Substitutions in a minibinder against a DUF892 family protein

An arginine projected from one helix of the target, a DUF892 family protein from Actinomycetota, beside a shallow surface of alanines, glycines and leucines. This was the site occupied by a helical minibinder of 65 residues. The structures and binding outcomes here were all predicted, with no affinity measurements behind them.

Target sequence: MSSAEHPDPDRLLATYLQDHRAGAAAGLALAQRCARSNEGTPLGDVLTEIAREIDEDRQALDDIMGRLDVSESQLKSLGARAGELVGRVKTNGVLTGYSPSSRVVELEGLLAGVSGKRRLWASLSATASTRPELDEAELRALFARATSQIERLEAEHDRAAASAFARAGTTP

Starting binder: SEYSPEERRAIKVAQVLLDFLDEYERSGRKLTREEAVARLRELFKAEGVENPEEEIEAFVERLFR

Structure prediction before any mutation:
């Protein structure tokens, strides 16, 4: 990424939003899958609610992109960008089979995605004074919801890690 | 709520790729890049996703990096 140039801020923003839109598609698919895999459990209930919220956040991003007149005009399709992001989840660990640690890794993927989304809202907030299409109250609400999603996912991650990694037959 | 055709396709692509990862994880074997591409083509065809080569390449480039 070139740091020596002064490219058009509108083009930089469009690319940034397009990447986050792909991330939202990938994140929604992951959250929905995790919810289905844990159906009937407290974790599944949390993931179902988070998936619903992620879908609402995706719609909010689409609405914001519409107000900013940002459309898909890149050489790489939204599907290809989403596919690249799903592939990144696996590069942090190749599992030799399904295990209790698979849930830990999936929750880490969701946490990474939601953390990036929270930074998206912060980035938009930082430029809102020069962009009348951006609603600061909306961005604050989206940021707060991402914070809540992170807290809930962290709690479930820690619970999953305790379940996966605790030694059998020992006390602390 | 409604998805644009582009969004609907991207979500389905992500779902198919996650299905592949579950299958791969459960198999306990390490696939070659070529085997992964071949299997992904089968999965996309089964889900009716047309012209998936760009998506497959983007995914396997990251998976096998």
């Amino acid at each position: 990424m070139s740091s020596a140039e002064h490219p058009d801020p509108d083009r930089l923003l469009a690319t940034y939003l397009q990447d986050h839109r792909a991330g939202a598609a990938a994140g929604l698919a992951l959250a929905q899958r995790c919810a289905r895999s844990n159906e009937g459990t407290p974790l599944g209930d949390v993931l179902t609610e988070i998936a619903r919220e992620i879908d609402e956040d995706r719609q909010a991003l689409d609405d914001i992109m519409g107000r900013l007149d940002v459309s898909e005009s890149q050489l790489k399709s939204l599907g290809a960008r989403a596919g690249e992001l799903v592939g990144r989840v696996k590069t942090n660990g190749v599992l030799t089979g399904y295990s209790p640690s698979s849930r830990v890794v999936e929750l880490e993927g969701l946490l990474a995605g939601v953390s990036g989304k929270r930074r998206l809202w912060a980035s938009l907030s930082a430029t809102a004074s020069t962009r009348p299409e951006l609603d600061e109250a909306e961005l604050r609400a989206l940021f707060a919801r991402a914070t809540s999603q992170i807290e809930r996912l962290e709690a479930e991650h820690d619970r999953a890690a305790a379940s996966a990694f605790a030694r059998a037959g020992t006390t602390p | 709520s409604e998805y644009s055709p582009e969004e609907r396709r991207a979500i389905k692509v992500a779902q198919v790729l996650l299905d592949f990862l579950d299958e791969y994880e459960r198999s306990g074997r390490k696939l070659t890049r070529e085997e992964a591409v071949a299997r992904l083509r089968e999965l996309f065809k089964a889900e009716g996703v047309e012209n998936p080569e760009e998506e497959i390449e983007a995914f396997v480039e990251r998976l096998f990096r």

The binder's first helix ran along the site, with its third helix alongside. Each step altered the parent, meaning the best design up to that point.

The first step was E7R. The binder's Glu7, on the first helix, formed salt bridges with target Arg21 and Arg58. The predicted verdict was destabilizing for binding, and the parent stayed. No reliable pose emerged, but the reversal presumably set a positive charge against both arginines.

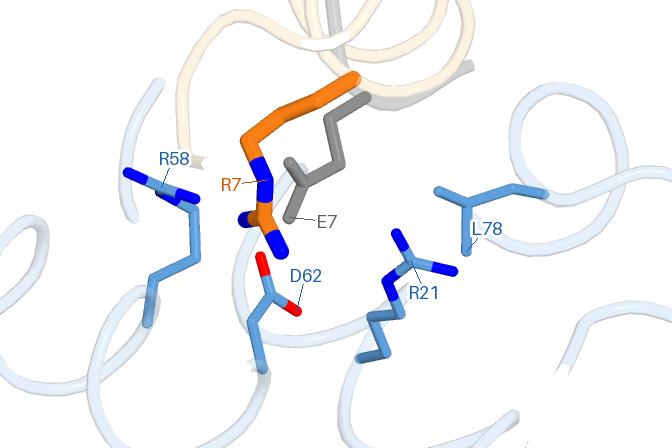
E7R overlaid on the parent's pose, with the old side chain gray, the new one orange, and target Arg21, Arg58, Asp62 and Leu78 blue. Dashes in these pictures mark polar contacts in a single prediction; the description keeps to bonds found in a majority of the models.

A10N replaced a first-helix alanine resting against target Leu78. Introducing it was predicted to lower binding, and it was dropped. The variant could not be placed with confidence; a larger, polar amide probably suited this small hydrophobic contact poorly.

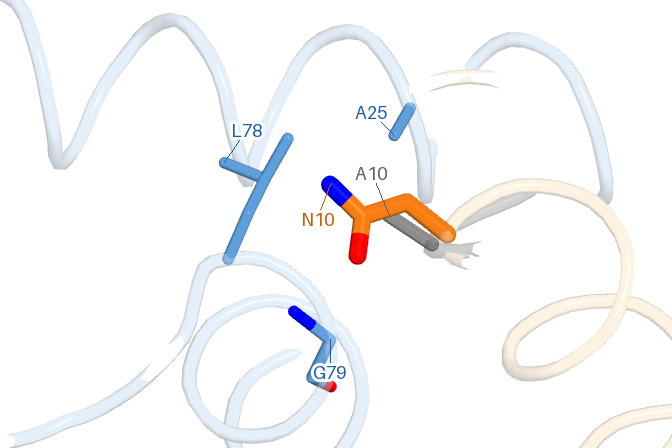
A10N overlaid near target Ala25, Leu78 and Gly79.

A14E, L18D and E25R came together on the first helix. Ala14 grazed the target around Ala25, Leu18 lay against target Ala29, Leu30, Arg33 and Val86, and Glu25 paired with target Lys90. The set likely made a far looser binder, with no dependable pose, and was discarded. Acids on a nonpolar surface and an arginine facing a lysine were all plausible causes.

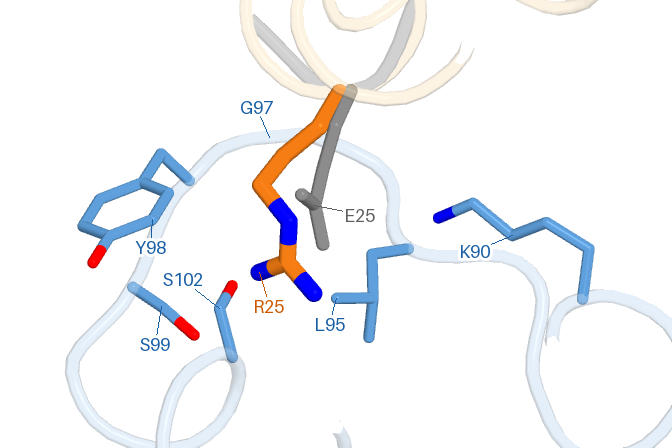
E25R overlaid near target Lys90, Leu95, Gly97 and Tyr98.

Next came E2S, D22Y and Y24I. Glu2, in the N-terminal loop, brushed target Arg58 and Gln59. On the first helix, Asp22 bridged to target Arg33 but sat near target Glu106, and Tyr24 made no lasting contact. The computed verdict was stabilizing for binding, and this became the parent. Tyr22 lay against target Arg33 and Lys90 and hydrogen-bonded to Glu106, Ile24 reached target Val94, and Ser2 stayed free. Binder Asp19 also gained a salt bridge to target Arg36. Exchanging a repulsion for a hydrogen bond may have helped, though no substitution was tested alone.

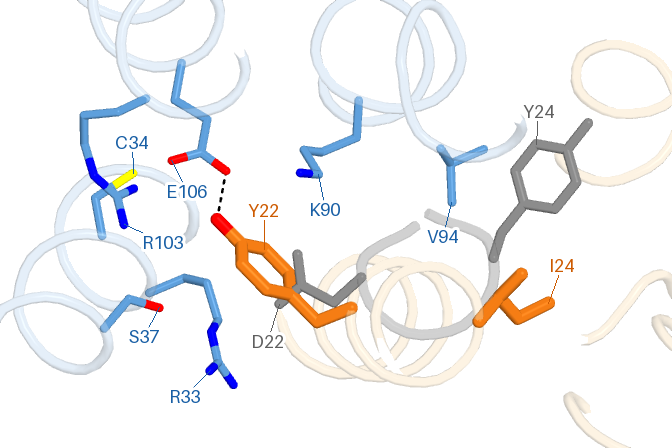
D22Y and Y24I with target Arg33, Lys90, Val94 and Glu106.

S2W and R62K changed that free serine and a third-helix arginine lying against target Gly87 and Arg88. Introducing them was predicted to lower binding sharply, so neither was kept. Without a trustworthy pose, I could not separate the bulk of tryptophan from the loss of arginine's flat guanidinium group.

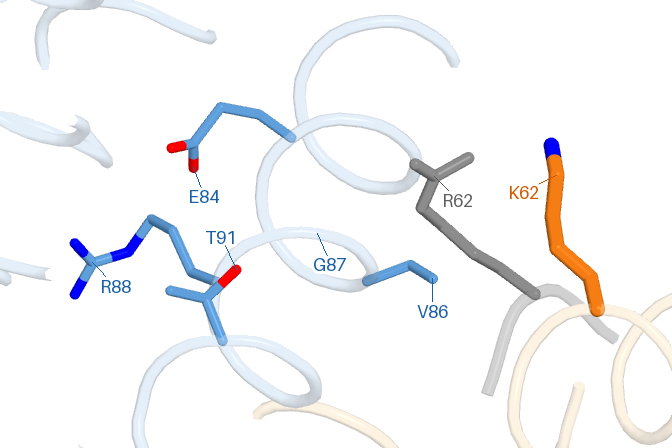
R62K with target Glu84, Gly87, Arg88 and Thr91.

V13A trimmed a first-helix valine that touched target Gly79. In the model the binder was neither tighter nor looser, and the parent kept its valine. Ala13 made no steady contact, and losses elsewhere included the hydrogen bond from Tyr22 to target Glu106. Those contacts apparently contributed little on balance.

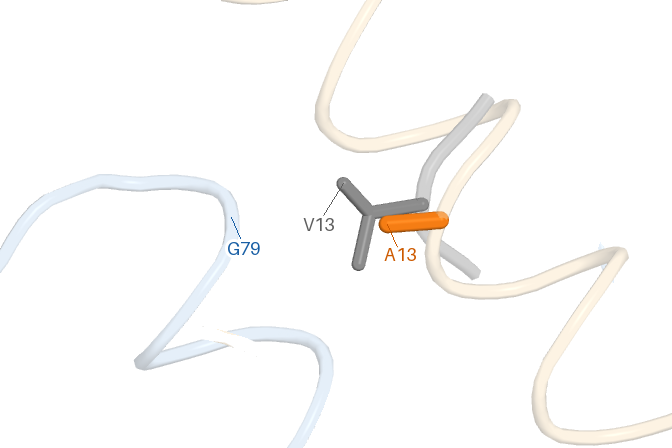
V13A beside target Gly79.

V13Q, L18W and R62D altered the same valine, the leucine against target Leu30 and Val86, and the arginine over target Gly87. The prediction was a much looser binder, and the parent stood. The pose was uncertain, although tryptophan may have overfilled the leucine's space and aspartate lacked arginine's reach.

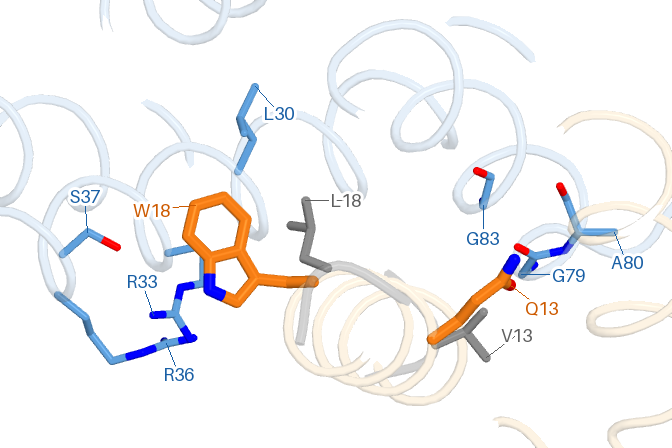
L18W and V13Q overlaid near target Leu30, Arg33, Gly79 and Gly83.

E7W, L18H and Y22H replaced the glutamate bridging target Arg21 and Arg58, along with the leucine and tyrosine flanking target Arg33. The predicted verdict was strongly destabilizing for binding, and the set was rejected. No clear pose remained; lost charge pairing and poorer packing could both have contributed.

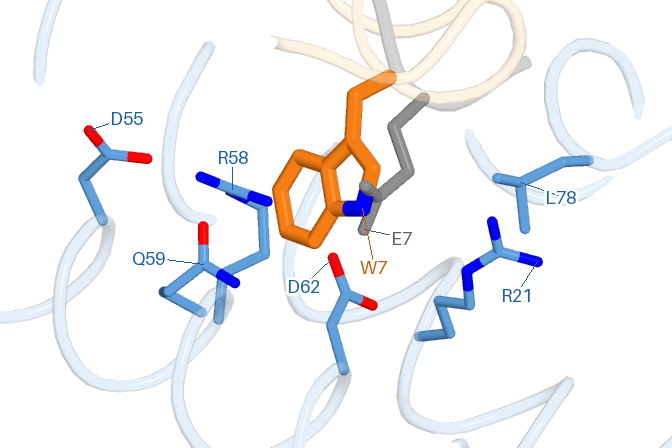
E7W overlaid near target Arg21, Arg58 and Asp62.

R62E reversed the charge of binder Arg62, which packed against target Gly87 and Arg88 despite the latter's like charge. Introducing it was predicted to lower binding greatly, and arginine was retained. Simple electrostatics with Arg88 would have suggested the opposite, and there was no reliable pose to explain the result. Perhaps arginine's length and shape mattered more than that repulsion.

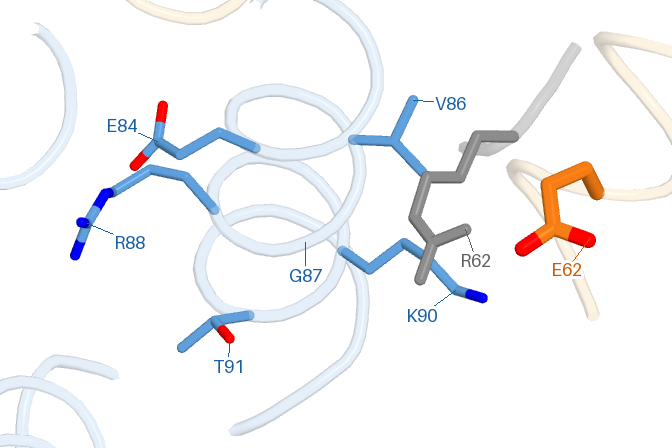
R62E with target Glu84, Gly87, Arg88 and Lys90.

E7K, A10Y and A14I ran along one face of the first helix, where Glu7 met the target's arginine pair, Ala10 met target Leu78 and Ala14 skimmed target Ala25, Ala26, Ala29 and Val86. The modelled binder was far looser and was set aside. It had no settled pose. Besides the charge reversal, larger side chains may have held the helix off the surface.

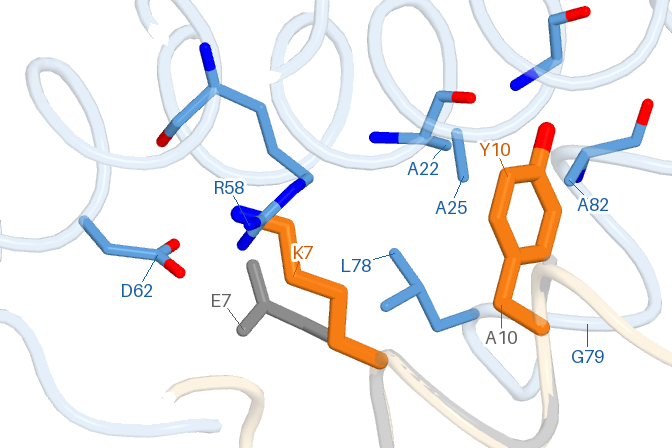
E7K and A10Y overlaid near target Ala25, Arg58, Asp62 and Leu78.

I11W, E25F and R62Y put aromatic rings in place of the isoleucine against target Ala25 and Leu28, the glutamate bonded to target Lys90 and Ser102, and the arginine over target Gly87. The computed verdict was severely destabilizing for binding, leaving the parent unchanged. The variant could not be positioned reliably. Phenylalanine could not have kept the glutamate's side-chain bonds, but any of the three might have been responsible.

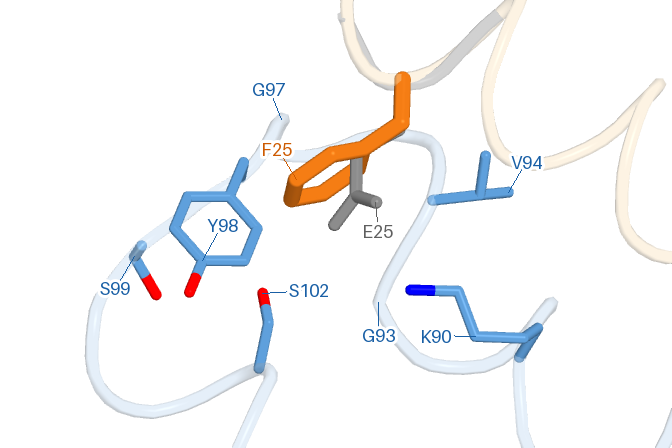
E25F overlaid near target Lys90, Val94, Tyr98 and Ser102.

E55Y changed a third-helix glutamate that hydrogen-bonded to target Ser77 and lay over Gly79 and Ala80. Introducing it was predicted to raise binding, and it was carried forward. Tyr55 gave up the hydrogen bond but still covered target Gly79 and Ala80. Such small residues leave a helix backbone exposed, and a flat ring probably fitted there better than a carboxylate.

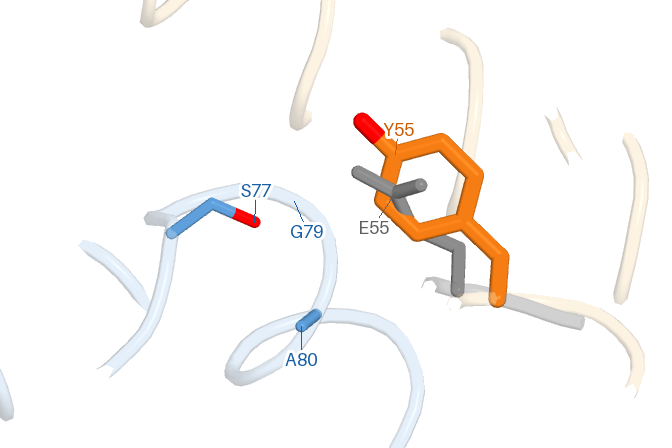
E55Y with target Ser77, Gly79 and Ala80.

S1L and K45E followed. The binder's Ser1 hydrogen-bonded to target Asp55, while its Lys45, on the second helix, had no steady partner on the target. The pair made a tighter binder in the prediction, and both entered the parent. Leu1 lay against target Asp55, Glu56 and Gln59, and Ser2 gained a hydrogen bond to that glutamine, although binder Leu63 lost its packing against target Thr91. Glu45 stayed off the interface. The new N-terminal packing was a possible cause, but so was added negative charge acting at a distance on an arginine-rich site.

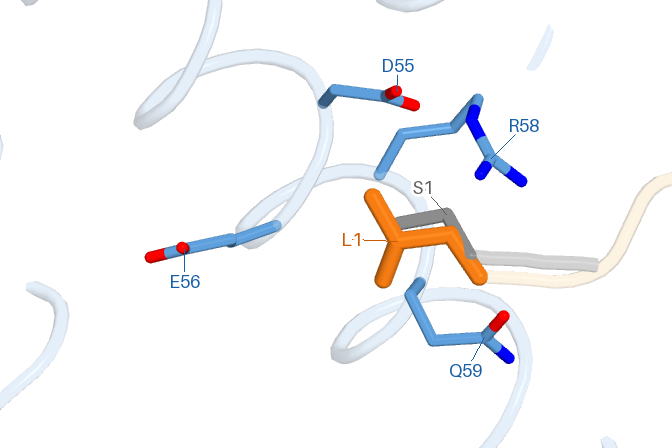
S1L with target Asp55, Glu56, Arg58 and Gln59.

A14K, L21I and L63G changed the alanine skimming target Ala25 and Ala29, a first-helix leucine against target Lys90 and Val94, and a third-helix leucine just reaching Val94. The predicted verdict was heavily destabilizing for binding, and none was kept. With no dependable pose, I could only suspect that lysine was too large for position 14, or that glycine weakened its helix.

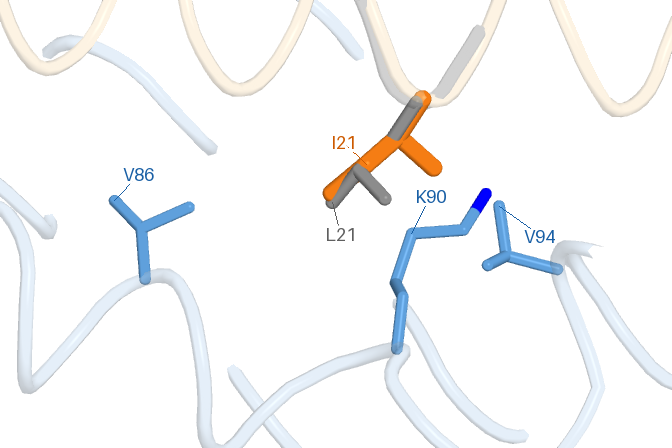
L21I overlaid near target Val86, Lys90 and Val94.

Y22E replaced the tyrosine that lay against target Arg33 and hydrogen-bonded to Glu106. Introducing it was predicted to lower binding steeply, so tyrosine stayed. No convincing pose was found. The ring's packing was gone, and glutamate may have carried its charge closer to target Glu106 than the shorter starting aspartate had.

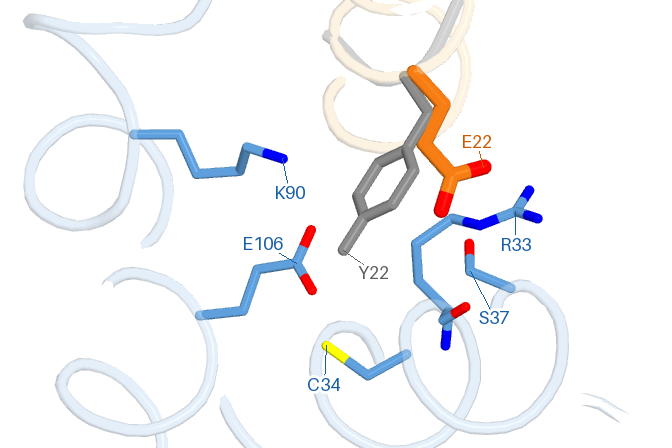
Y22E overlaid near target Arg33, Lys90 and Glu106.

L21A, Y22Q and Y55F altered the leucine against target Lys90 and Val94, the tyrosine at target Arg33, and the tyrosine over target Gly79 and Ala80. The computed result was a far looser binder with no secure pose, and it was dropped. Lost packing at positions 21 and 22 was a reasonable guess, though the missing hydroxyl at 55 could not be excluded.

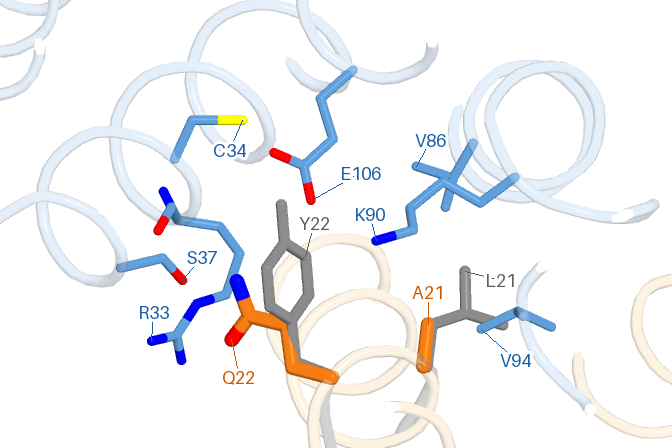
Y22Q and L21A overlaid near target Arg33, Lys90, Val94 and Glu106.

E25Q neutralized a glutamate that formed a salt bridge with target Lys90, hydrogen-bonded to Ser102 and lay along the target loop at Val94, Gly97 and Tyr98. The predicted verdict was strongly destabilizing for binding, and the parent stood. The pose was unresolved, but because glutamine has nearly the same shape, the charged carboxylate was probably what mattered.

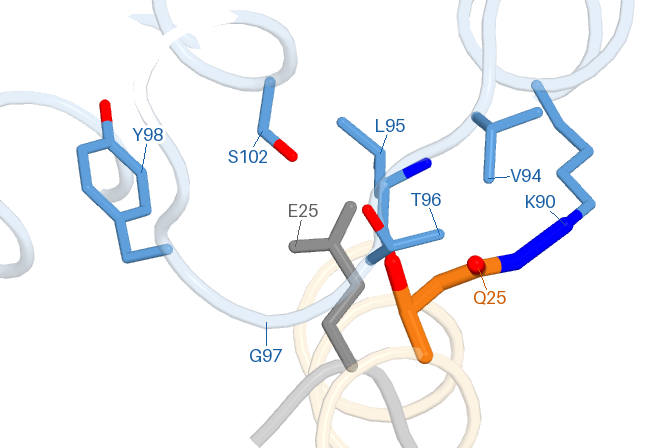
E25Q with target Lys90, Val94, Gly97, Tyr98 and Ser102.

The best design carried S1L, E2S, D22Y, Y24I, K45E and E55Y. It was predicted to bind far better than the starting design, and its interface was modelled with confidence.

Final binder: LSYSPEERRAIKVAQVLLDFLYEIERSGRKLTREEAVARLRELFEAEGVENPEEYIEAFVERLFR

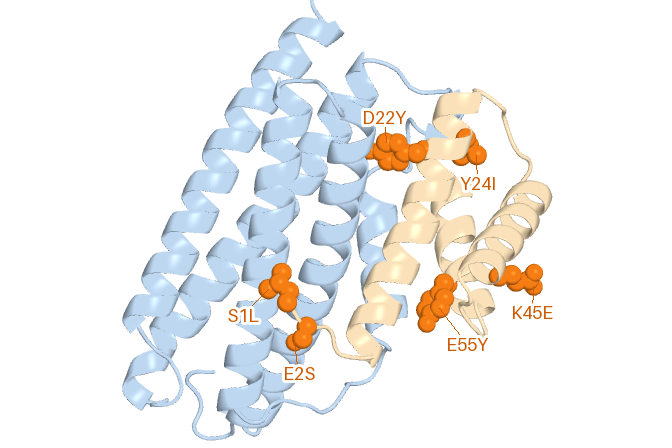
The final complex, with the target pale blue, the binder pale orange and the side chains that differ from the start as orange spheres.

Taken together, the predictions favored a first helix held near each end by a glutamate, with Glu7 facing target Arg21 and Arg58, and Glu25 facing target Lys90 and Ser102. Between them they favored a small Ala10 against target Leu78, and Tyr22 against target Arg33 and Glu106. Binder Ile11, Ala14, Leu18 and Leu21 formed a nonpolar face that seemed worth preserving, although these were only changed in combinations, whereas Val13 tolerated alanine. On the third helix, the preference was for tyrosine at 55, over target Gly79 and Ala80, and arginine at 62, over target Gly87. Leu1, Ser2, Ile24 and Glu45 belonged to favorable sets without being tested singly. The predictions argued against reversing the charge at binder positions 7 or 62, neutralizing 25, putting glutamate at 22 or asparagine at 10, and, less certainly, adding bulk or charge to the nonpolar face.